The site considered here, on a putative tRNA (cytidine(32)/guanosine(34)-2'-O)-methyltransferase from Babesia, mixes aliphatic side chains with charged and polar groups across helices and loops. A binder has to cover the nonpolar surface without depriving the neighbouring polar groups of hydrogen-bonding partners. All effects described here, like the structures themselves, come from computational assessment of the interface and not from experiment.

The target sequence, which may be one domain of the enzyme, is: MAHTTKENRDVYYRKAKEDGYRARSVYKLIQIFQAYGIFHPIARIEQVTEILRNARCKHCCPGDNLANVRKFDILEQRGNSYDCSSLPRIRNVVDLCAAPGSWTQCIRDFVYNEYFVYKDAAKNLAENNTLCVKKVESCNLKPVIIAVDLQEMAPVKGVQILKGDITNEQVMEKIKNLFVENVSKRLLETTEDNSELADSSLAQIITCDGAPDVSGVHQTDAYVQSCLIRAAISVCSAILDPNGLFVCKAFCNDSDAPIYRHVNIFFDDFSIHKPAASRLTSAECFVIARGFKPMGKITRGLNGYVHTAVSQDVKHEAKWLIPLMCCGDLGGYDKAINS

The starting design, a 94-residue minibinder, is: SSEMVDSVLSVSDFSKGSFLKALKKEFDKNPDLNKDDKIEIIKILILAWRKFRKKVYRAGDNISDEEYEKLKQEFKQDFKEKALEYLEEREKKQ

Computed backbone of the complex, before any changes:
Amino acid sequence: MAHTTKENRDVYYRKAKEDGYRARSVYKLIQIFQAYGIFHPIARIEQVTEILRNARCKHCCPGDNLANVRKFDILEQRGNSYDCSSLPRIRNVVDLCAAPGSWTQCIRDFVYNEYFVYKDAAKNLAENNTLCVKKVESCNLKPVIIAVDLQEMAPVKGVQILKGDITNEQVMEKIKNLFVENVSKRLLETTEDNSELADSSLAQIITCDGAPDVSGVHQTDAYVQSCLIRAAISVCSAILDPNGLFVCKAFCNDSDAPIYRHVNIFFDDFSIHKPAASRLTSAECFVIARGFKPMGKITRGLNGYVHTAVSQDVKHEAKWLIPLMCCGDLGGYDKAINS
Amino acid sequence: SSEMVDSVLSVSDFSKGSFLKALKKEFDKNPDLNKDDKIEIIKILILAWRKFRKKVYRAGDNISDEEYEKLKQEFKQDFKEKALEYLEEREKKQ
């Protein structure tokens, strides 16, 4: 029998080694990015050049009707009529539970590919035309990519790595401060004219591929996963753009999992995706959540429960919603959110 | 240094970009601020602005003009207090 077990065992393992990735799990994220159109499909200078030509703002087109100028929405198909300060480029990403760093490598590759294509397109256009300063500065915004893990991980070029336990409040504060410091440094380096429009102080994507360390105690594993999810959502609360995405690991065979309740509370909607790189025998899947809403939405969403149980503090609403977290019926969550 | 903070907060256009633009102009007038000082003051502005935006979002679409004006003043006071605290601590070090 030829070595069919090793060859058939995992084509993604061999592909990861050939492509220079640290683990096969990278293809799960690549497939999510592709399925949801999160990045330009193979960023091309011609497409980016057309976006730059068509971008407008009050600075460069003061007499124009700007009502049809689009705000960048990661999940919408890319058009070409954007505000000069809101070009459809992803530049601010935080990767939680990142070790060994395969997702971090993927994020770096996709983010920096778009960065270099936009920068080159802007440079070429500027040589032939006067470009709006806001377009040029938007293209020149250097990526901010932060990777966080409890374990040591090897450096990834273009990424700042923070060692820490994301469930620790002091570490969450360090993540926030590191992110805002990097954005502040970038803003200091822009020209005076661009600072009004080049606001990119929020993360556009937060990823979390965390799983509990398997200790052989299932109750402990579920508790640890719940802690990781709450910690990741706390990071979202601190730094995620309202139009940004939260991507996290979940388990398709557990409709009562805490992730679905937490995501339903804090996001307008979410979808569940099982990438081809995940084994069919695995319950692993991924939540892609959008429309992050600070806790104001939850105070309006529940019949009687929200009006009586959360008289103290908005952050305690999740404590009082624990019974609903065991419900797999999305209809119940919709009623609670919308009532 | 108090003059710098007050000058930044006096801009007519209430937007993060307008405050950042004013702050950069004041940095040019204050050559004794090093790069780390400038980064820290911008960080204070961003954090204060995010707190303000969260409060506006929490108040909802039906926020009154009085409530909105109150939140704007809270932002200005938050930035001023933290920026002056930083600058005073900096002067104690030299």
């Amino acid at each position: 029998m030829a070595h069919t077990t090793k060859e058939n065992r995992d084509v993604y393992y061999r592909k990861a080694k050939e492509d220079g990735y640290r683990a096969r799990s990278v293809y799960k994220l690549i497939q999510i990015f592709q399925a949801y159109g999160i990045f330009h499909p193979i960023a091309r200078i011609e497409q980016v050049t057309e976006i730059l030509r068509n971008a407008r703002c009050k600075h460069c087109c003061p007499g124009d009707n700007l009502a049809n100028v689009r705000k960048f929405d990661i999940l919408e198909q890319r058009g070409n009529s954007y505000d000069c300060s809101s070009l459809p480029r992803i530049r601010n990403v935080v990767d939680l539970c990142a070790a060994p760093g395969s997702w971090t490598q993927c994020i770096r590759d996709f983010v920096y590919n778009e960065y270099f294509v936009y920068k080159d397109a802007a440079k070429n256009l500027a040589e032939n035309n006067t470009l709006c300063v806001k377009k040029v500065e938007s293209c020149n915004l250097k990526p901010v990519i932060i990777a966080v893990d409890l374990q040591e991980m090897a450096p990834v070029k273009g990424v700042q790595i923070l060692k820490g336990d994301i469930t620790n409040e002091q570490v969450m504060e360090k993540i926030k401060n590191l992110f805002v410091e990097n954005v502040s440094k970038r803003l200091l380096e822009t020209t005076e004219d661009n600072s009004e429009l080049a606001d990119s102080s929020l993360a556009q994507i937060i990823t979390c591929d965390g799983a509990p360390d398997v200790s052989g105690v299932h109750q402990t594993d579920a508790y640890v996963q719940s802690c990781l999810i709450r910690a990741a959502i706390s990071v979202c609360s601190a730094i995620l753009d309202p139009n940004g995405l939260f991507v996290c690991k979940a388990f398709c065979n557990d409709s009562d999992a805490p992730i679905y309740r937490h995501v339903n509370i804090f996001f307008d909607d979410f979808s569940i995706h099982k990438p081809a790189a995940s084994r069919l025998t695995s319950a692993e899947c991924f939540v892609i959540a959008r429309g992050f809403k600070p806790m104001g939405k939850i105070t309006r969403g529940l019949n009687g429960y929200v009006h009586t149980a959360v008289s103290q503090d908005v952050k305690h609403e999740a404590k009082w919603l624990i019974p609903l977290m065991c419900c797999g019926d999305l209809g119940g969550y919709d009623k609670a959110i919308n009532s | 240094s108090s003059e710098m903070v007050d000058s930044v907060l006096s801009v007519s256009d209430f937007s993060k970009g307008s405050f950042l633009k004013a702050l950069k102009k004041e940095f040019d007038k204050n050559p004794d601020l090093n790069k780390d000082d400038k980064i820290e003051i911008i960080k204070i502005l961003i954090l204060a602005w995010r707190k303000f935006r969260k409060k506006v979002y929490r108040a909802g679409d039906n926020i009154s003009d009085e409530e909105y004006e109150k939140l704007k003043q809270e932002f200005k006071q938050d930035f001023k207090e933290k920026a002056l605290e930083y600058l005073e601590e900096r002067e104690k070090k030299q």

The binder initially engages the target through its second and third helices. Binder residues L20, F27, I42, I46 and L47 lie against a stretch of target helix that includes V180, S184, L187 and L188, while binder R50, K54 and Y57 reach toward the target's S237, A238 and P294. Each mutant is made from, and compared with, the incumbent, meaning the best design up to that point. All mutations are in the binder.

R50N, in helix 3, is predicted to be advantageous. The arginine lies against target L202 and hydrogen bonds to the backbone of A238, whereas the asparagine only grazes S201 and L202. Elsewhere, binder I46 gains contact with target L187 and binder R58 with target G296, while binder Y57 leaves target K293. The new residue's own contacts do not explain the improvement, although removing a long, charged side chain may let the helix settle more favorably. This mutant becomes the incumbent.

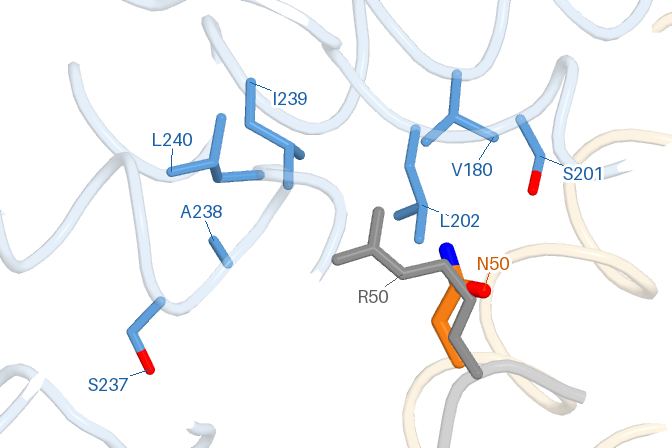
R50N is shown with the old side chain in gray, the new one in orange and target residues, including S201, L202 and A238, in blue. Throughout, dashed lines are the polar contacts of just the one model drawn; the text counts only contacts that most of the models share.

K35R, also in helix 3, leaves predicted binding unchanged. Lysine and arginine each form a salt bridge with target E189, so the two cationic groups appear interchangeable here. The incumbent keeps K35.

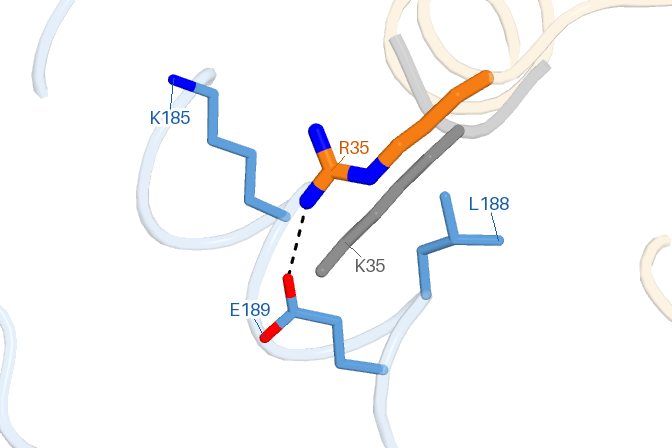
K35R is shown with target K185, L188 and E189.

Y57K, further along the same helix, is predicted to be tolerated. The tyrosine rests on target P242 and P294, and the lysine does likewise, although binder L20 loses contact with target S195. The methylene groups of lysine can probably stand in for an aromatic ring against these prolines. With no gain, the mutation is not adopted.

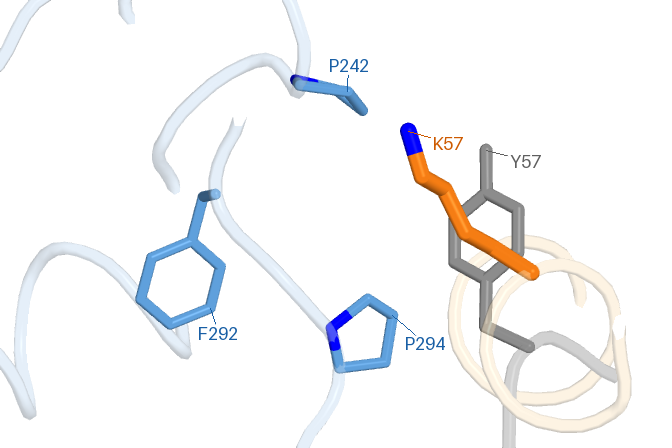
Y57K is shown beside target P242, F292 and P294.

The G17T mutant, altered in helix 2, ranks lower. Glycine lies at the margin of contact with target S195 and E196, and threonine presses against E196. At the same time, binder L20 parts from target S195 and binder R58 from target G296. A β-branched side chain so close to the target loop may disturb the seating of the binder, and G17 is retained.

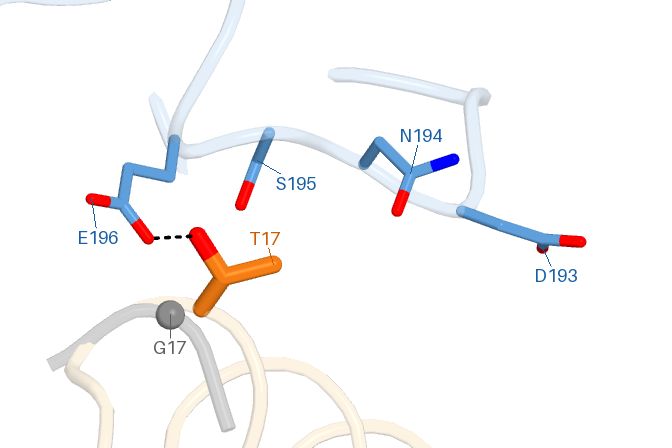
G17T is shown next to the target segment from D193 to E196.

With K43D, in helix 3, predicted affinity falls sharply. The lysine extends over target N177, V180 and E181, with a backbone hydrogen bond linking it to S184. The mutant yields no reliable binding geometry, so its contacts cannot be described. A plausible cause is that aspartate both removes the long aliphatic chain and puts a negative charge near the acidic E181. The mutation is discarded.

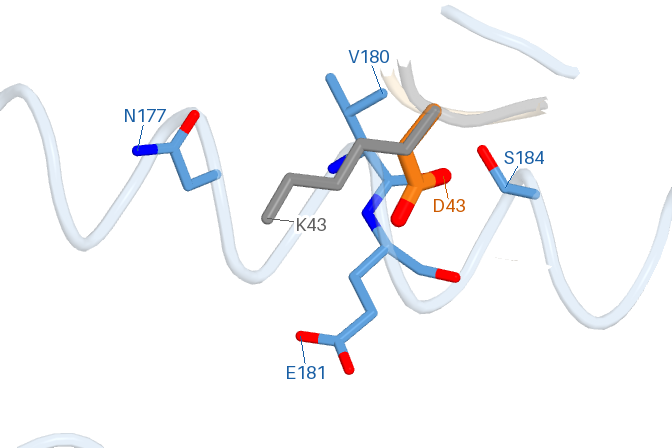
K43D, superimposed on the incumbent's pose, is shown with target N177, V180, E181 and S184.

K21R, in helix 2, is predicted to be damaging. The lysine contacts target E192, whereas the arginine turns to S195 and E196, making a backbone hydrogen bond with the former and a salt bridge with the latter. Binder Y57 regains target K293, but binder K25 loses target E192 and binder R58 loses target G296. The new polar interactions may fail to repay this rearrangement, particularly as exposed salt bridges compete with water. K21 stays.

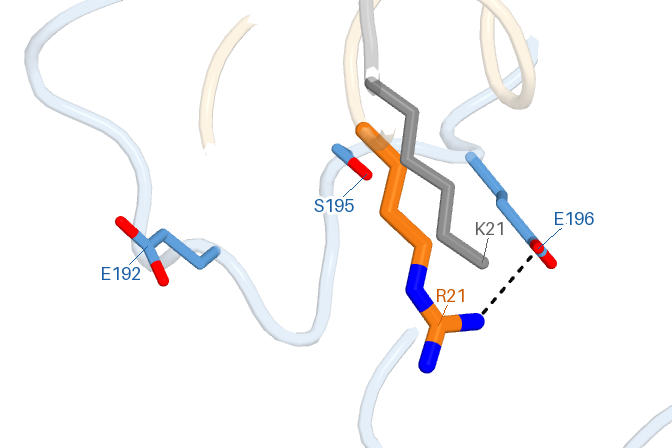
K21R is shown with target E192, S195 and E196.

For F27H, in the same helix, predicted binding is reduced. Phenylalanine sits against target L188, but histidine keeps no persistent contact, and the binder shifts. Binder L20 and K21 lose target S195 and E192, respectively, and binder K24 loses its hydrogen bond to the target L187 backbone, while binder K35 picks up packing against target E189. The smaller, more polar ring is presumably a poor partner for leucine, which suggests that F27 helps hold helix 2 in position. The phenylalanine is kept.

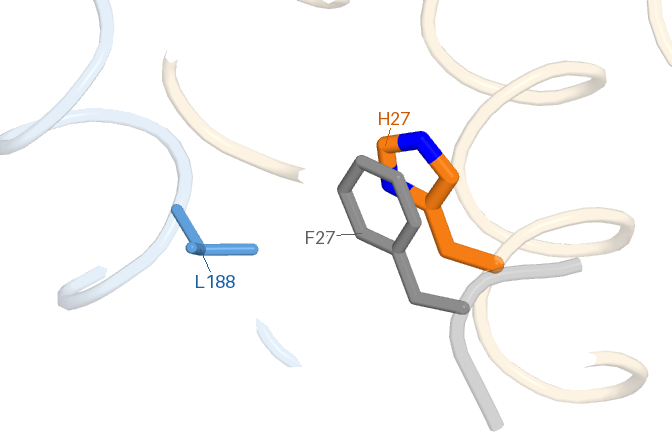
F27H is shown with target L188.

R58A, in helix 3, ranks about level with the incumbent. The arginine touches target G296, and the alanine makes no lasting contact. This peripheral interaction seems to contribute little, so its loss in other mutants is unlikely to account by itself for their lower ranking. The incumbent is unchanged.

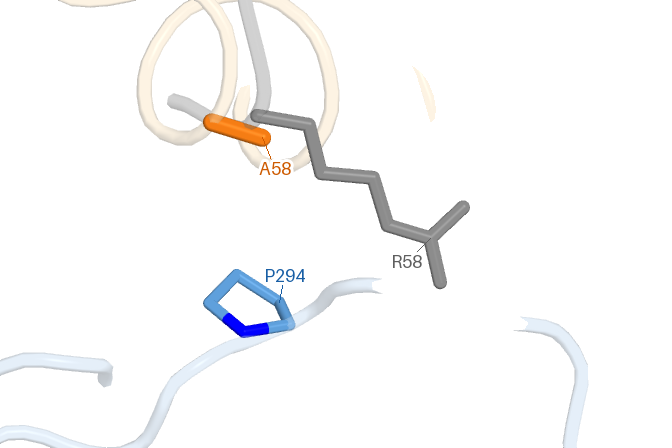
R58A is shown near target P294, with the previous binder superimposed on the mutant's pose.

Predicted affinity neither rises nor falls appreciably with L20F, in helix 2. Both side chains lie against target L187 and S195. In the mutant, however, binder K24 gives up its hydrogen bonds to target T190 and the L187 backbone, as well as its contact with L188. The ring is accommodated, but any benefit from its larger surface may be offset by disturbance of this neighbour. L20 remains.

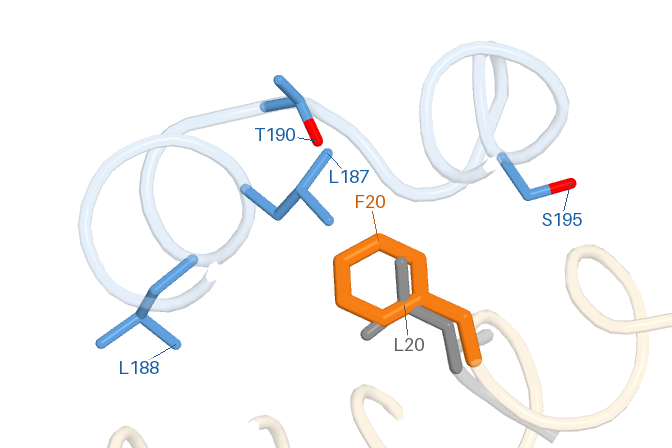
L20F is shown among target L187, L188, T190 and S195.

With K54Y, in helix 3, predicted binding is improved. In the incumbent, the lysine only brushes target S237. The tyrosine fits against target L202, A238 and P294 and hydrogen bonds to the backbone of I239 and L240. It probably suits this recess because its ring covers nonpolar surface while its hydroxyl can satisfy main-chain polar groups. The gain comes despite lost contacts between binder L20, K25 and R58 and target S195, E192 and G296, respectively. The design carrying both R50N and K54Y becomes the incumbent.

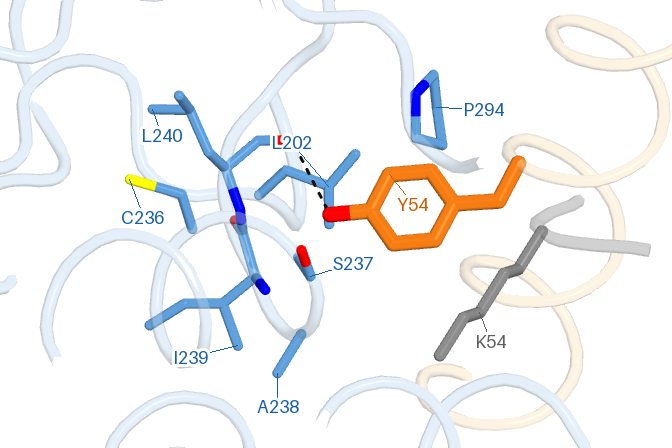
K54Y is shown with target L202, P294 and the segment from C236 to L240.

N50S, one helical turn away, ranks far worse. In the incumbent that contains Y54, the asparagine now lies against target S201 and L202 and hydrogen bonds to both the side chain and the backbone of S201. Serine retains only the L202 contact, and binder Y54 also loses its packing against target L202 and A238. Taken with R50N, this suggests a preference for an amide of intermediate length: arginine may be too bulky, and serine too short to bond to S201 and support the placement of the tyrosine. N50 is retained.

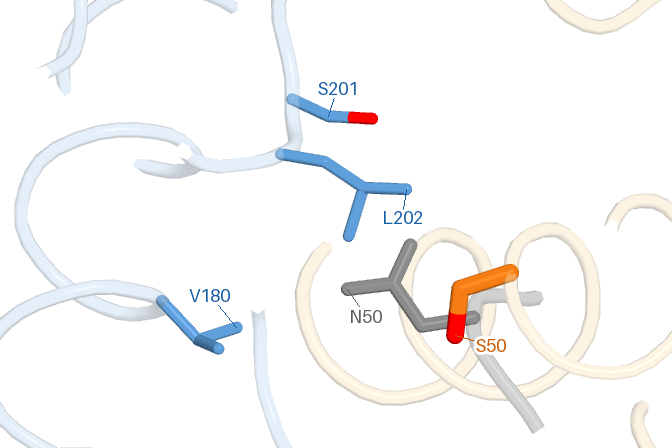
N50S is shown with target V180, S201 and L202.

The charge reversal D28K, in helix 2, has no clear effect on predicted binding. The aspartate has no consistent partner on the target, whereas the lysine forms a salt bridge with target E192. Binder R58 meanwhile loses the contact it now makes with target M295. An ion pair at the edge of the interface may gain little over the separately hydrated charges, and the mutation is not carried forward.

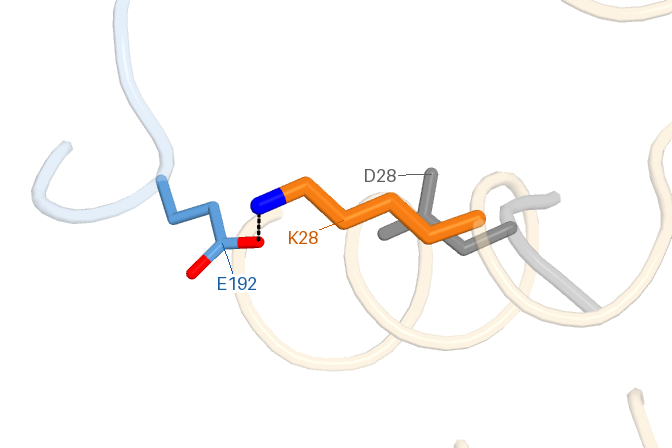
D28K is shown with target E192.

K25R, nearby on helix 2, is predicted to be tolerated. Although K25 pairs with target E192 in the starting design, it has no stable target contact in the incumbent, and arginine establishes none. A neutral result is consistent with exchanging one exposed cation for another. The lysine is left in place.

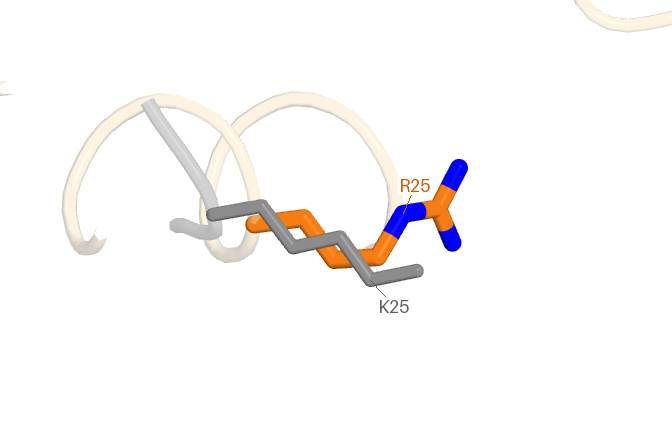
K25R is shown with no target residue near enough to be drawn.

The I46V mutant, altered in helix 3, ranks neither higher nor lower. Isoleucine touches target V180, L187 and S201, while the shorter valine reaches only V180. Binder K24 gains a hydrogen bond to the target L188 backbone, and binder K43 loses contact with target N177. These changes may balance, or the contact with V180 may be sufficient at this position. The incumbent keeps I46.

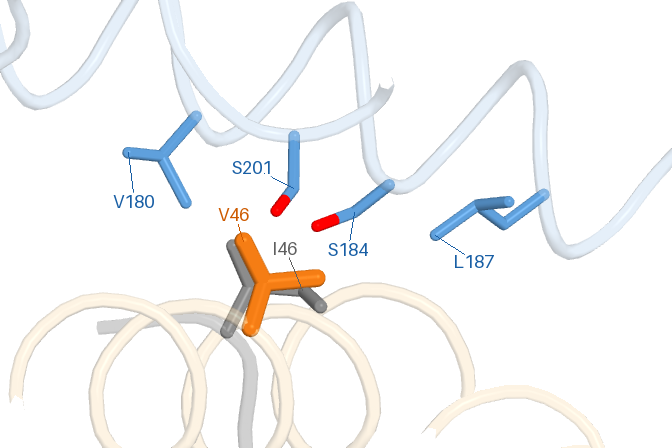
I46V is shown with target V180, S184, L187 and S201.

Predicted affinity falls with K43M, in helix 3. Methionine preserves the lysine's packing against target V180 and E181 and the backbone hydrogen bond with S184, but it does not contact N177, and binder R58 loses target M295. Unlike aspartate, it supplies a long aliphatic chain, which may be why the penalty is less severe, albeit in a different background. Neither replacement offers a positive charge near E181, so both length and charge plausibly matter. K43 is kept.

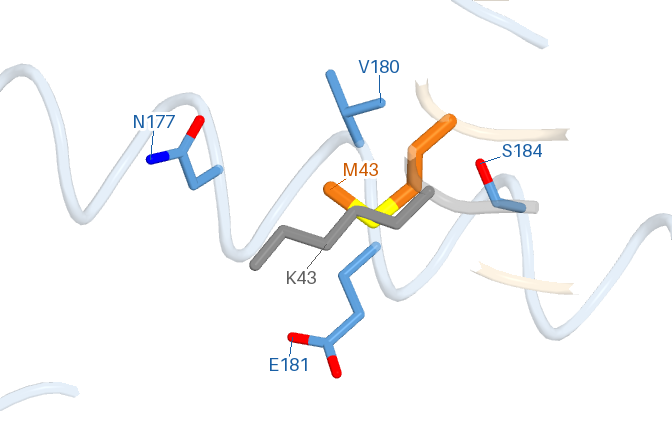
K43M is shown with target N177, V180, E181 and S184.

The best design overall carries R50N and K54Y. It ranks far better than the starting design, and its interface is predicted with confidence.

Its sequence is: SSEMVDSVLSVSDFSKGSFLKALKKEFDKNPDLNKDDKIEIIKILILAWNKFRYKVYRAGDNISDEEYEKLKQEFKQDFKEKALEYLEEREKKQ

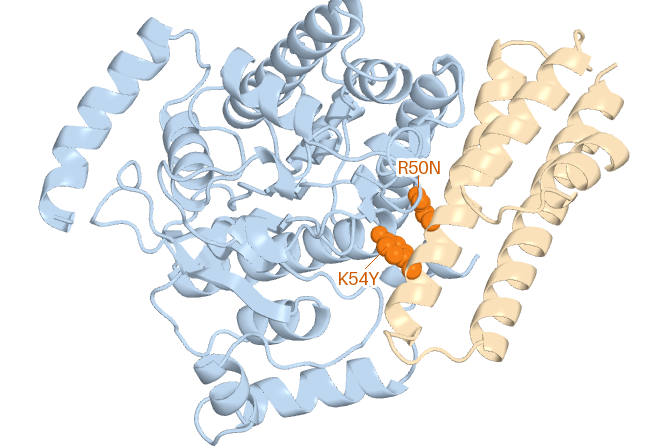
The final complex is shown with the target in pale blue, the binder in pale orange and the side chains that differ from the starting design as orange spheres.

For this target, the predictions favor a binder that covers the helical surface around V180, L187 and L188 with nonpolar side chains while hydrogen bonding to the adjacent loops. The clearest preferences in the binder are tyrosine at position 54, against target L202, A238 and P294 and bonded to the I239 and L240 backbone; asparagine at 50, paired with target S201; lysine at 43, spanning target N177, V180 and E181; and phenylalanine at 27, against target L188. Binder I39, I42 and L47 add packing and K24 adds hydrogen bonds in the model, although these positions are untested.

Binder positions 20 and 46 accept modest changes in hydrophobic size, and the mutations examined at 25, 28, 35, 57 and 58 make little predicted difference. The predictions disfavor an acidic or neutral replacement for K43, serine or arginine at 50, a polar ring at 27, and threonine at 17 or arginine at 21 beside the target loop bearing E196. Adding a peripheral salt bridge brings no predicted gain in these mutants.